User: What chemical problem does this site on Micrococcales 8-oxo-dGTP diphosphatase pose for an 81-residue minibinder?

Target: MTVVAALLVDDLVRPTRLLAARRSAPPELAGCWEFPGGKVEPGEDLVQALRRELREELGTELTLGDRLPAPHEEGWPLTGAWRMHLWWAVPQHRPEPLEDHDALRWLAPEDLHSVPWLRTNVAIVTAVAQRMLAG

Starting binder: MSAAAASIRRARPVLSKAAAKYVDKLAEILDEVVARGGDGDEEDVEEVFKELDVDYDDDDSVRDELDYLIYIYYSISPASQ

Structure prediction before any mutation:
Amino acid sequence: MTVVAALLVDDLVRPTRLLAARRSAPPELAGCWEFPGGKVEPGEDLVQALRRELREELGTELTLGDRLPAPHEEGWPLTGAWRMHLWWAVPQHRPEPLEDHDALRWLAPEDLHSVPWLRTNVAIVTAVAQRMLAG
Amino acid sequence: MSAAAASIRRARPVLSKAAAKYVDKLAEILDEVVARGGDGDEEDVEEVFKELDVDYDDDDSVRDELDYLIYIYYSISPASQ
Repeated sequence: MTVVAALLVDDLVRPTRLLAARRSAPPELAGCWEFPGGKVEPGEDLVQALRRELREELGTELTLGDRLPAPHEEGWPLTGAWRMHLWWAVPQHRPEPLEDHDALRWLAPEDLHSVPWLRTNVAIVTAVAQRMLAG
Repeated sequence: MSAAAASIRRARPVLSKAAAKYVDKLAEILDEVVARGGDGDEEDVEEVFKELDVDYDDDDSVRDELDYLIYIYYSISPASQ
């Protein structure tokens, strides 16, 4: 199972804010925060899936940056055989929580751990915060 | 029983009848895997399915439903210590 997500930032060169999205569904995951994105569908490449998901969920097109390096070629491990690939991106329009989310929050890297991320995303959040602070 | 195990048990009404019969055993196994330090990697999930022993007649759609419950469990469970 392949998942794609966006690291939505204010600027690709020197990001100072990252967008976190709070899930509204399913009931078991409601209130947890995540990087916006979703599953790759048959016939899509990873970037096609990413652009489709962000259009559907947040109503925005993307200016894409680099892919976040993962510990393995298959991507960042989630549960079981699930893998996630992430790209830095700037939204071309103001993101709005149109689907599957009920809140959006722009967070500075020192505040990224202030929201309850999905547990499977916490290692990614740590890596992202470190990159933003280093840079 | 962990909060994550309780949460996947509450999903029972939206499952197929075939998947629903495994929910209690699945929740118990997942708590045991976490208790011995498992964090839900591919080997852990493979062991869960081995221990759960899903009937092959039930296999295709039931495994998808149970895999989703495992995903929920690890998404909301505390990080391992």

Model: The site mixes charged side chains, hydrophobic patches and exposed loop backbone, so a binder must cover nonpolar surface while replacing water around any polar groups it buries. All structures and outcomes here are computed, with no binder made or measured.

User: The starting binder is our working design until a mutant improves on it. What about mutating isoleucine 76 to arginine and alanine 79 to tyrosine?

Model: Binder Ile76 grazes target Glu28, Leu29 and Cys32, and binder Ala79 grazes target Arg119. The pair is expected to hurt. No reliable pose emerges, leaving the cause unclear.

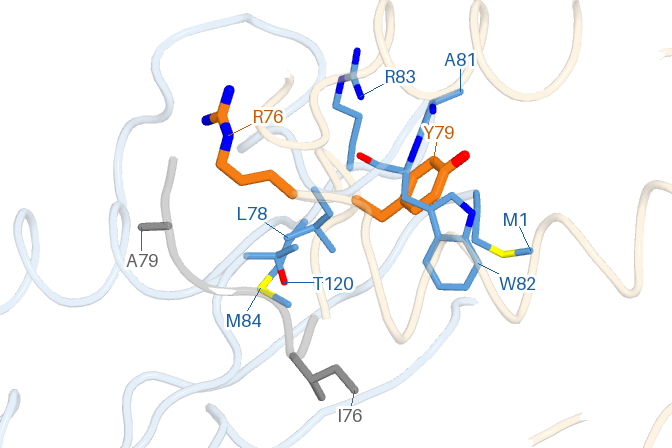
Alanine 79 to tyrosine and isoleucine 76 to arginine, overlaid on the earlier pose with target Trp82 and Thr120, with old side chains gray, new ones orange and target residues blue. Dashes in these pictures mark polar contacts in a single prediction; the text counts only contacts that most of the models share.

User: And glutamate 42 to histidine with tyrosine 68 to aspartate?

Model: Binder Glu42 lies against target Gly80 and Ala81 and forms a salt bridge with Arg83, while binder Tyr68 brushes target Pro26. Predicted affinity is lower. The pose becomes uncertain, plausibly in part because the charge pair is lost.

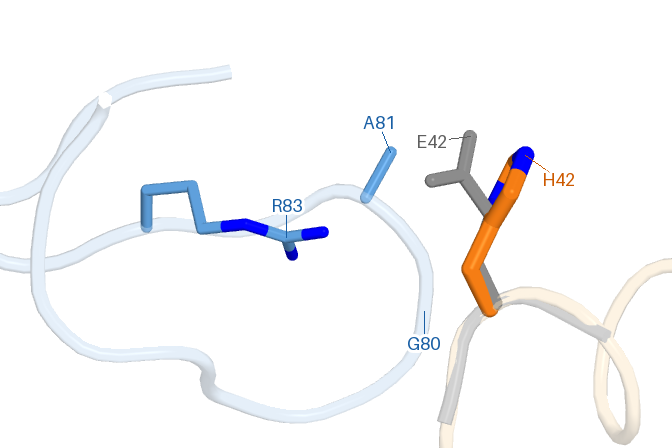
Glutamate 42 to histidine, beside target Gly80, Ala81 and Arg83.

User: What about aspartate 41 to glutamate and aspartate 67 to asparagine?

Model: Binder Asp41 skims target Gly80, and binder Asp67 hydrogen-bonds to target Trp82. The calculation disfavors this design. It has no dependable placement; asparagine may accept that bond less well, though neither mutation is isolated.

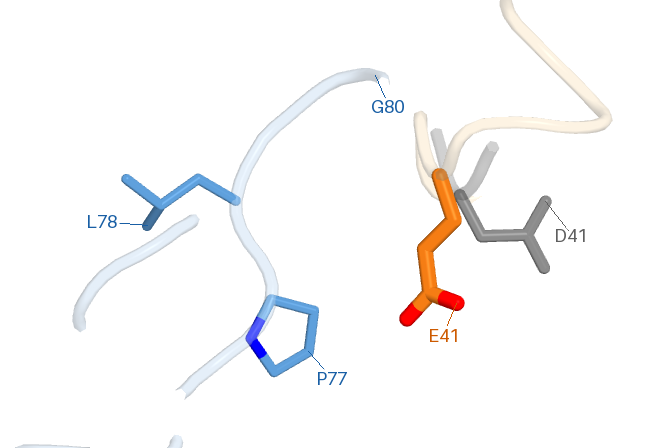
Aspartate 41 to glutamate, near target Leu78 and Gly80.

User: Glycine 40 to histidine, aspartate 41 to tyrosine and proline 78 to aspartate?

Model: Binder Gly40 shares a backbone hydrogen bond with target Gly80, which binder Asp41 skims; binder Pro78 just reaches target Arg119. These mutations are predicted to destabilize the complex. No clear pose remains, perhaps because bulky rings distort the binder's loop.

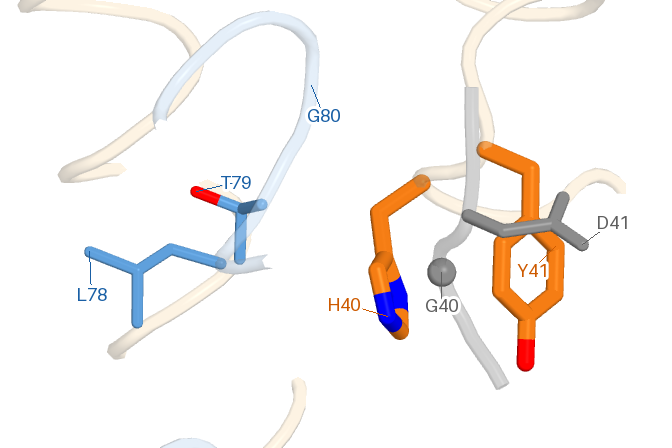
Glycine 40 to histidine and aspartate 41 to tyrosine, by target Thr79 and Gly80.

User: How does aspartate 39 to glutamate fare?

Model: Binder Asp39 hydrogen-bonds through its backbone to target Arg119. Predicted affinity is essentially unchanged, so the starting design stays. The glutamate makes no lasting contact, suggesting that bond contributes little.

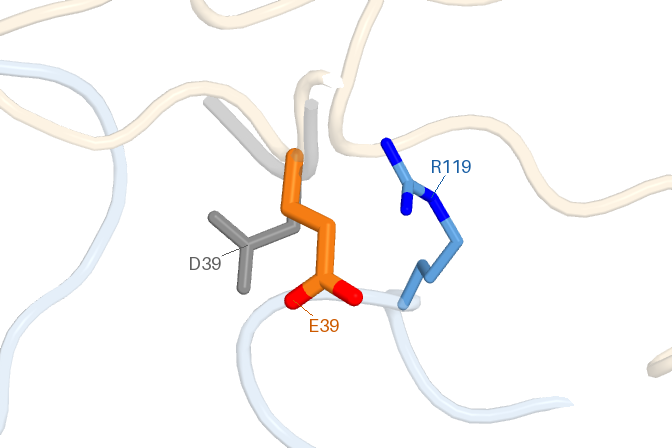
Aspartate 39 to glutamate, near target Arg119.

User: And glutamate 42 to arginine with tyrosine 71 to arginine?

Model: Binder Glu42 pairs with target Arg83, and binder Tyr71 rests on target Trp82. The combination is expected to hurt. Its placement is unreliable, and repulsion where the salt bridge stood is one possible cause.

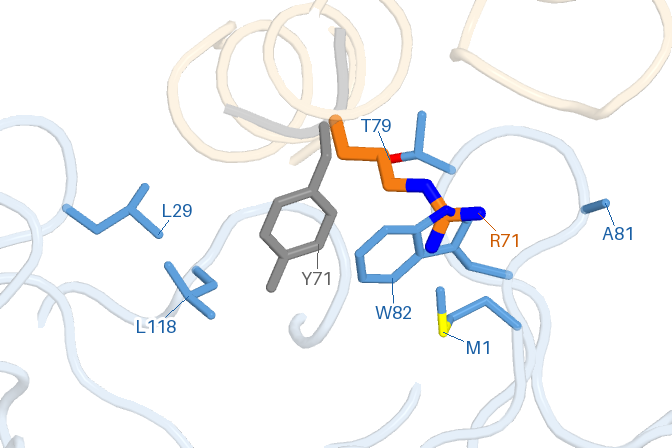
Tyrosine 71 to arginine, overlaid on the earlier pose near target Thr79 and Trp82.

User: What about tyrosine 74 to phenylalanine?

Model: Binder Tyr74 lies against target Thr79 and Arg119, its backbone hydrogen-bonding to the latter. The mutation is favored by the calculation and enters the working design. Phenylalanine keeps only the Thr79 contact; binder Tyr68 settles onto target Pro26, while binder Asp67 loses its hydrogen bond. The hydroxyl may cost more to shield from water than it returns.

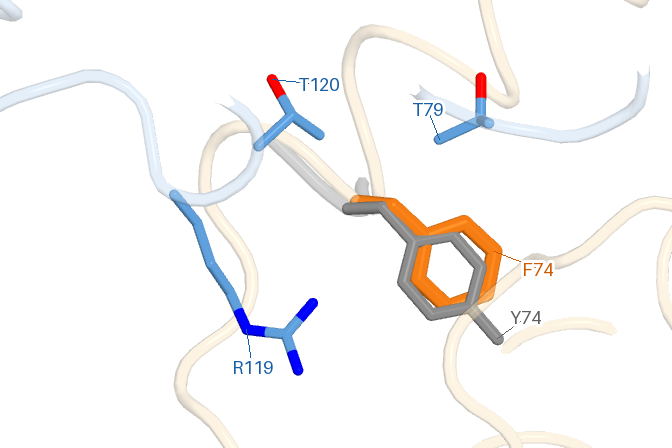
Tyrosine 74 to phenylalanine, with target Thr79, Arg119 and Thr120.

User: And serine 77 to leucine?

Model: Ser77, in the loop after the binder's fourth helix, hardly reaches target Arg119. Predicted affinity is higher, and the mutation is kept. Leucine rests against that arginine, probably exploiting the nonpolar stretch of its side chain.

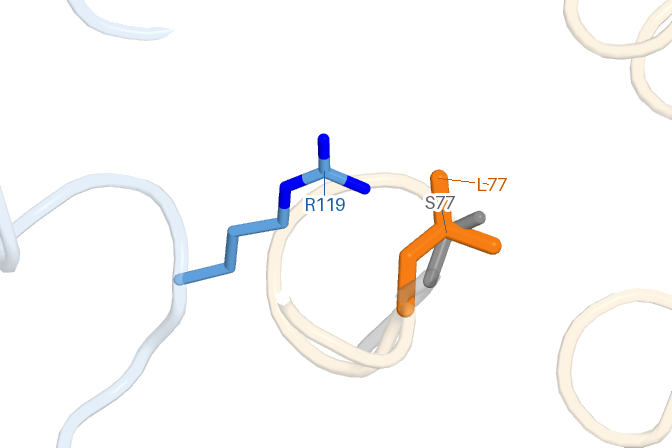
Serine 77 to leucine, beside target Arg119.

User: Arginine 10 to tyrosine, isoleucine 72 to valine and isoleucine 76 to valine?

Model: Binder Ile72 sits on target Glu28 and Leu29, a patch that binder Arg10 and Ile76 only skirt. This design is disfavored by the calculation. Those contacts persist, and binder Tyr68 even gains a hydrogen bond to target Glu28, so the contacts do not explain the result.

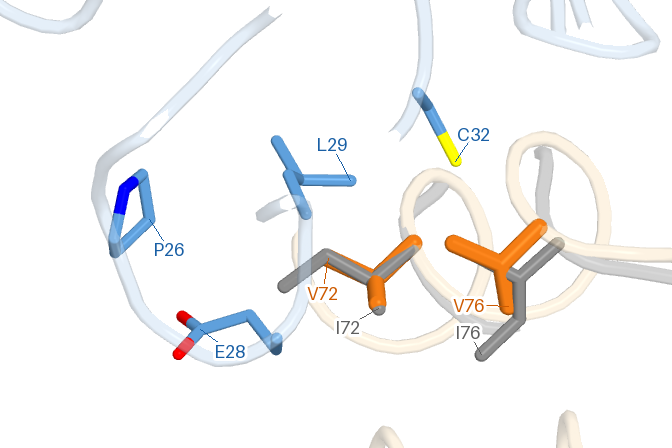
Isoleucines 72 and 76 to valine, facing target Glu28 and Leu29.

User: What about aspartate 41 to serine with leucine 77 to serine?

Model: Binder Asp41 grazes target Gly80, and binder Leu77 leans on target Arg119. The pair is expected to hurt. Serine scarcely reaches the arginine, and binder Tyr68 and Tyr71 lose their packing against target Trp82. This fits leucine's earlier benefit, although position 41 may contribute.

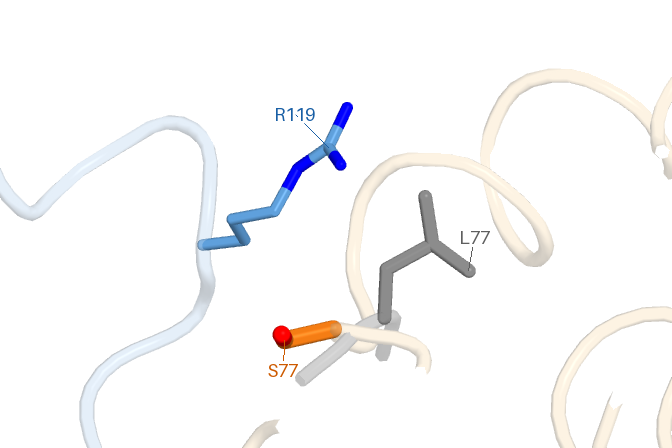
Leucine 77 to serine, next to target Arg119.

User: Arginine 10 to proline, tyrosine 71 to alanine and isoleucine 72 to lysine?

Model: Binder Tyr71 now contacts target Leu78, Trp82 and Thr120. Binder Ile72 covers target Leu29 and Glu28, which binder Arg10 brushes. Predicted affinity is much lower. No trustworthy pose results; proline could disrupt the first helix while the other mutations remove nonpolar packing.

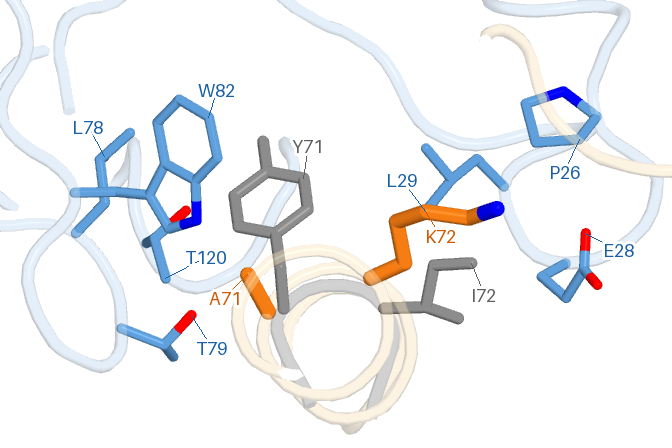
Tyrosine 71 to alanine and isoleucine 72 to lysine, with target Glu28, Leu29 and Trp82.

User: And aspartate 41 to asparagine, aspartate 67 to serine and tyrosine 71 to phenylalanine?

Model: Binder Asp41 skims target Gly80, while binder Asp67 and Tyr71 both meet target Trp82. The set is predicted to destabilize the complex greatly. Asparagine still skims the glycine, but serine loses contact and phenylalanine only grazes target Leu29 and Thr79. Uncovering the tryptophan may be responsible.

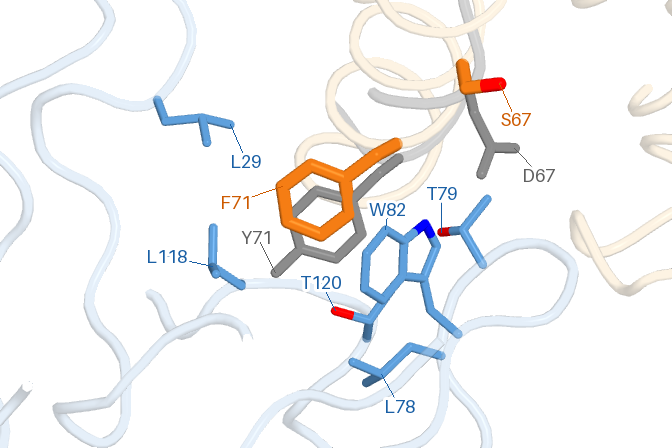
Tyrosine 71 to phenylalanine and aspartate 67 to serine, near target Leu29, Thr79 and Trp82.

User: Tyrosine 71 to glutamine, serine 75 to glutamate and isoleucine 76 to leucine?

Model: Binder Tyr71 contacts target Leu78, Trp82 and Thr120. Binder Ser75 touches target Leu118 and shares a backbone hydrogen bond with Arg119, and binder Ile76 skirts the target's Glu28 patch. Together the mutations are expected to help, and all join the working design.

Glutamine lies against target Thr79 and Trp82, and leucine against Glu28. The new glutamate contacts target Leu29, Leu118 and Thr120, hydrogen-bonding to the backbone of Arg119 and Thr120 and to the threonine's side chain. Backbone NH groups and a hydroxyl suit a carboxylate, which may explain the gain, though no mutation can be credited alone.

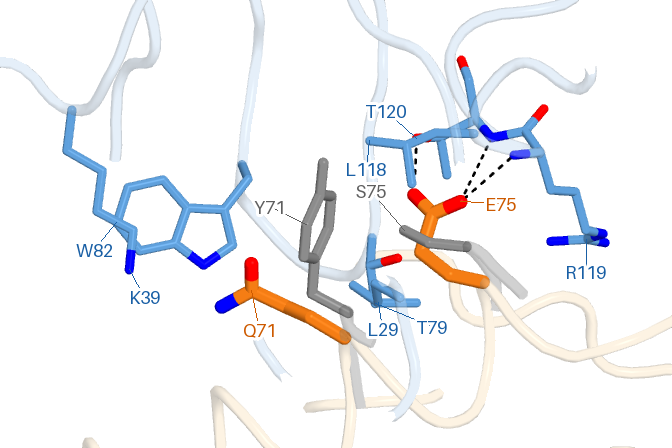
Serine 75 to glutamate and tyrosine 71 to glutamine, among target Trp82, Arg119 and Thr120.

User: What about tyrosine 68 to leucine?

Model: Binder Tyr68 rests on target Pro26. Predicted affinity drops. Leucine keeps that contact, but binder Gln71 and Phe74 come away from target Thr79, and Gln71 also leaves target Trp82. The ring may help position the whole helix.

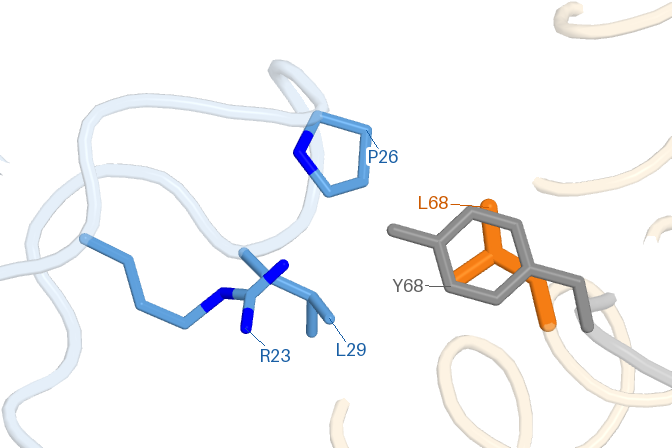
Tyrosine 68 to leucine, by target Arg23, Pro26 and Leu29.

User: And glutamine 71 to tyrosine with leucine 76 to methionine?

Model: Binder Gln71 meets target Thr79 and Trp82, and binder Leu76 meets target Glu28. The calculation strongly disfavors the pair. Methionine keeps its partner, but tyrosine turns to target Leu29, which binder Ile72 loses, and binder Asp67 drops its regained bond to target Trp82. Tyrosine serves in earlier designs, so perhaps it fits poorly beside binder Glu75.

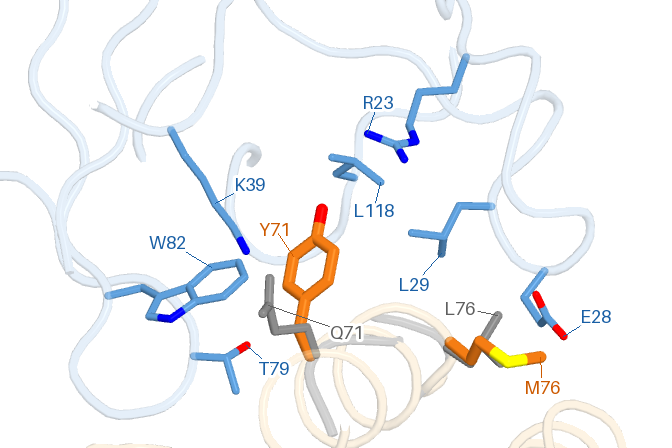
Glutamine 71 to tyrosine and leucine 76 to methionine, with target Glu28, Leu29 and Trp82.

User: Glutamate 75 to threonine and leucine 77 to isoleucine?

Model: Binder Glu75 hydrogen-bonds to target Arg119 and Thr120, while binder Leu77 here only brushes the arginine. The mutations are expected to hurt badly. The pose is unresolved, probably because short, neutral threonine cannot replace the carboxylate's bonds, though isoleucine may also matter.

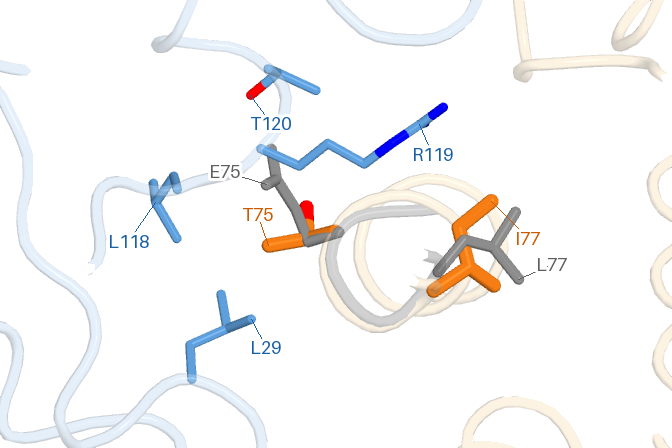
Glutamate 75 to threonine and leucine 77 to isoleucine, near target Leu118, Arg119 and Thr120.

User: What about alanine 6 to arginine and leucine 52 to valine?

Model: Ala6 and Leu52, in the binder's first and third helices, make no consistent target contact. The pair is predicted to stabilize the complex and is kept. Neither replacement makes one either, so contacts leave the gain unexplained.

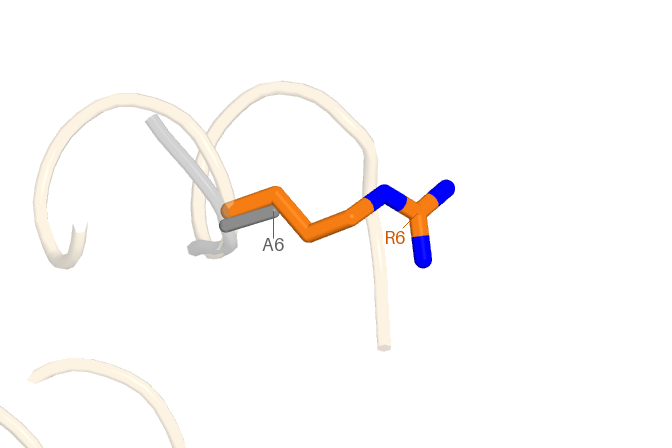
Alanine 6 to arginine, with no target residue near enough to draw.

User: Which design is best overall?

Model: This working design, whose predicted affinity is far higher than the start's and whose interface is confidently modelled. It carries Arg6, Val52, Gln71, Phe74, Glu75, Leu76 and Leu77.

Final binder: MSAAARSIRRARPVLSKAAAKYVDKLAEILDEVVARGGDGDEEDVEEVFKEVDVDYDDDDSVRDELDYLIQIYFELLPASQ

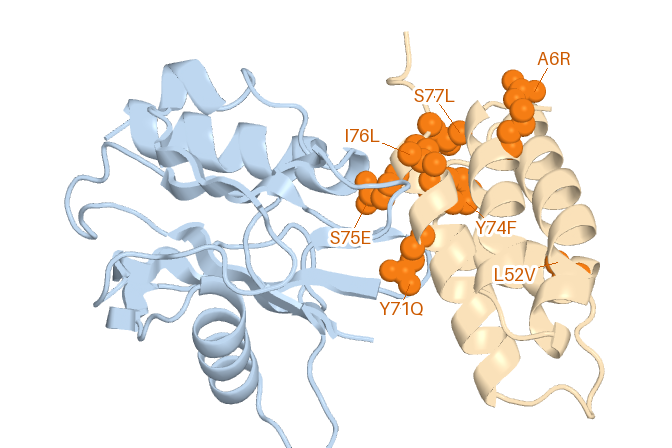
The final complex, with the target pale blue, the binder pale orange and the mutated side chains as orange spheres.

User: So what does this target want from a binder?

Model: The predictions favor two contact regions. In one, binder Gly40 and Glu42 hydrogen-bond to the backbone of target Gly80, binder Val45 lies alongside, and the acid at 42 pairs with target Arg83.

In the other, the binder's fourth helix presents Glu75 to target Arg119 and Thr120, and polar Asp67 and Gln71 to target Trp82. Aromatic rings at binder positions 68 and 74 cover target Pro26 and Thr79. Aliphatic side chains at 72 and 76 meet target Glu28 and Leu29, and leucine at 77 lies along target Arg119.

The predictions argue against leucine at 68, serine at 77 and a ring hydroxyl at 74. Less certainly, since these mutations come in groups, they disfavor removing the acids at 42, 67 or 75, adding bulk at 40, shortening or charging 72, and restoring tyrosine at 71 alongside binder Glu75.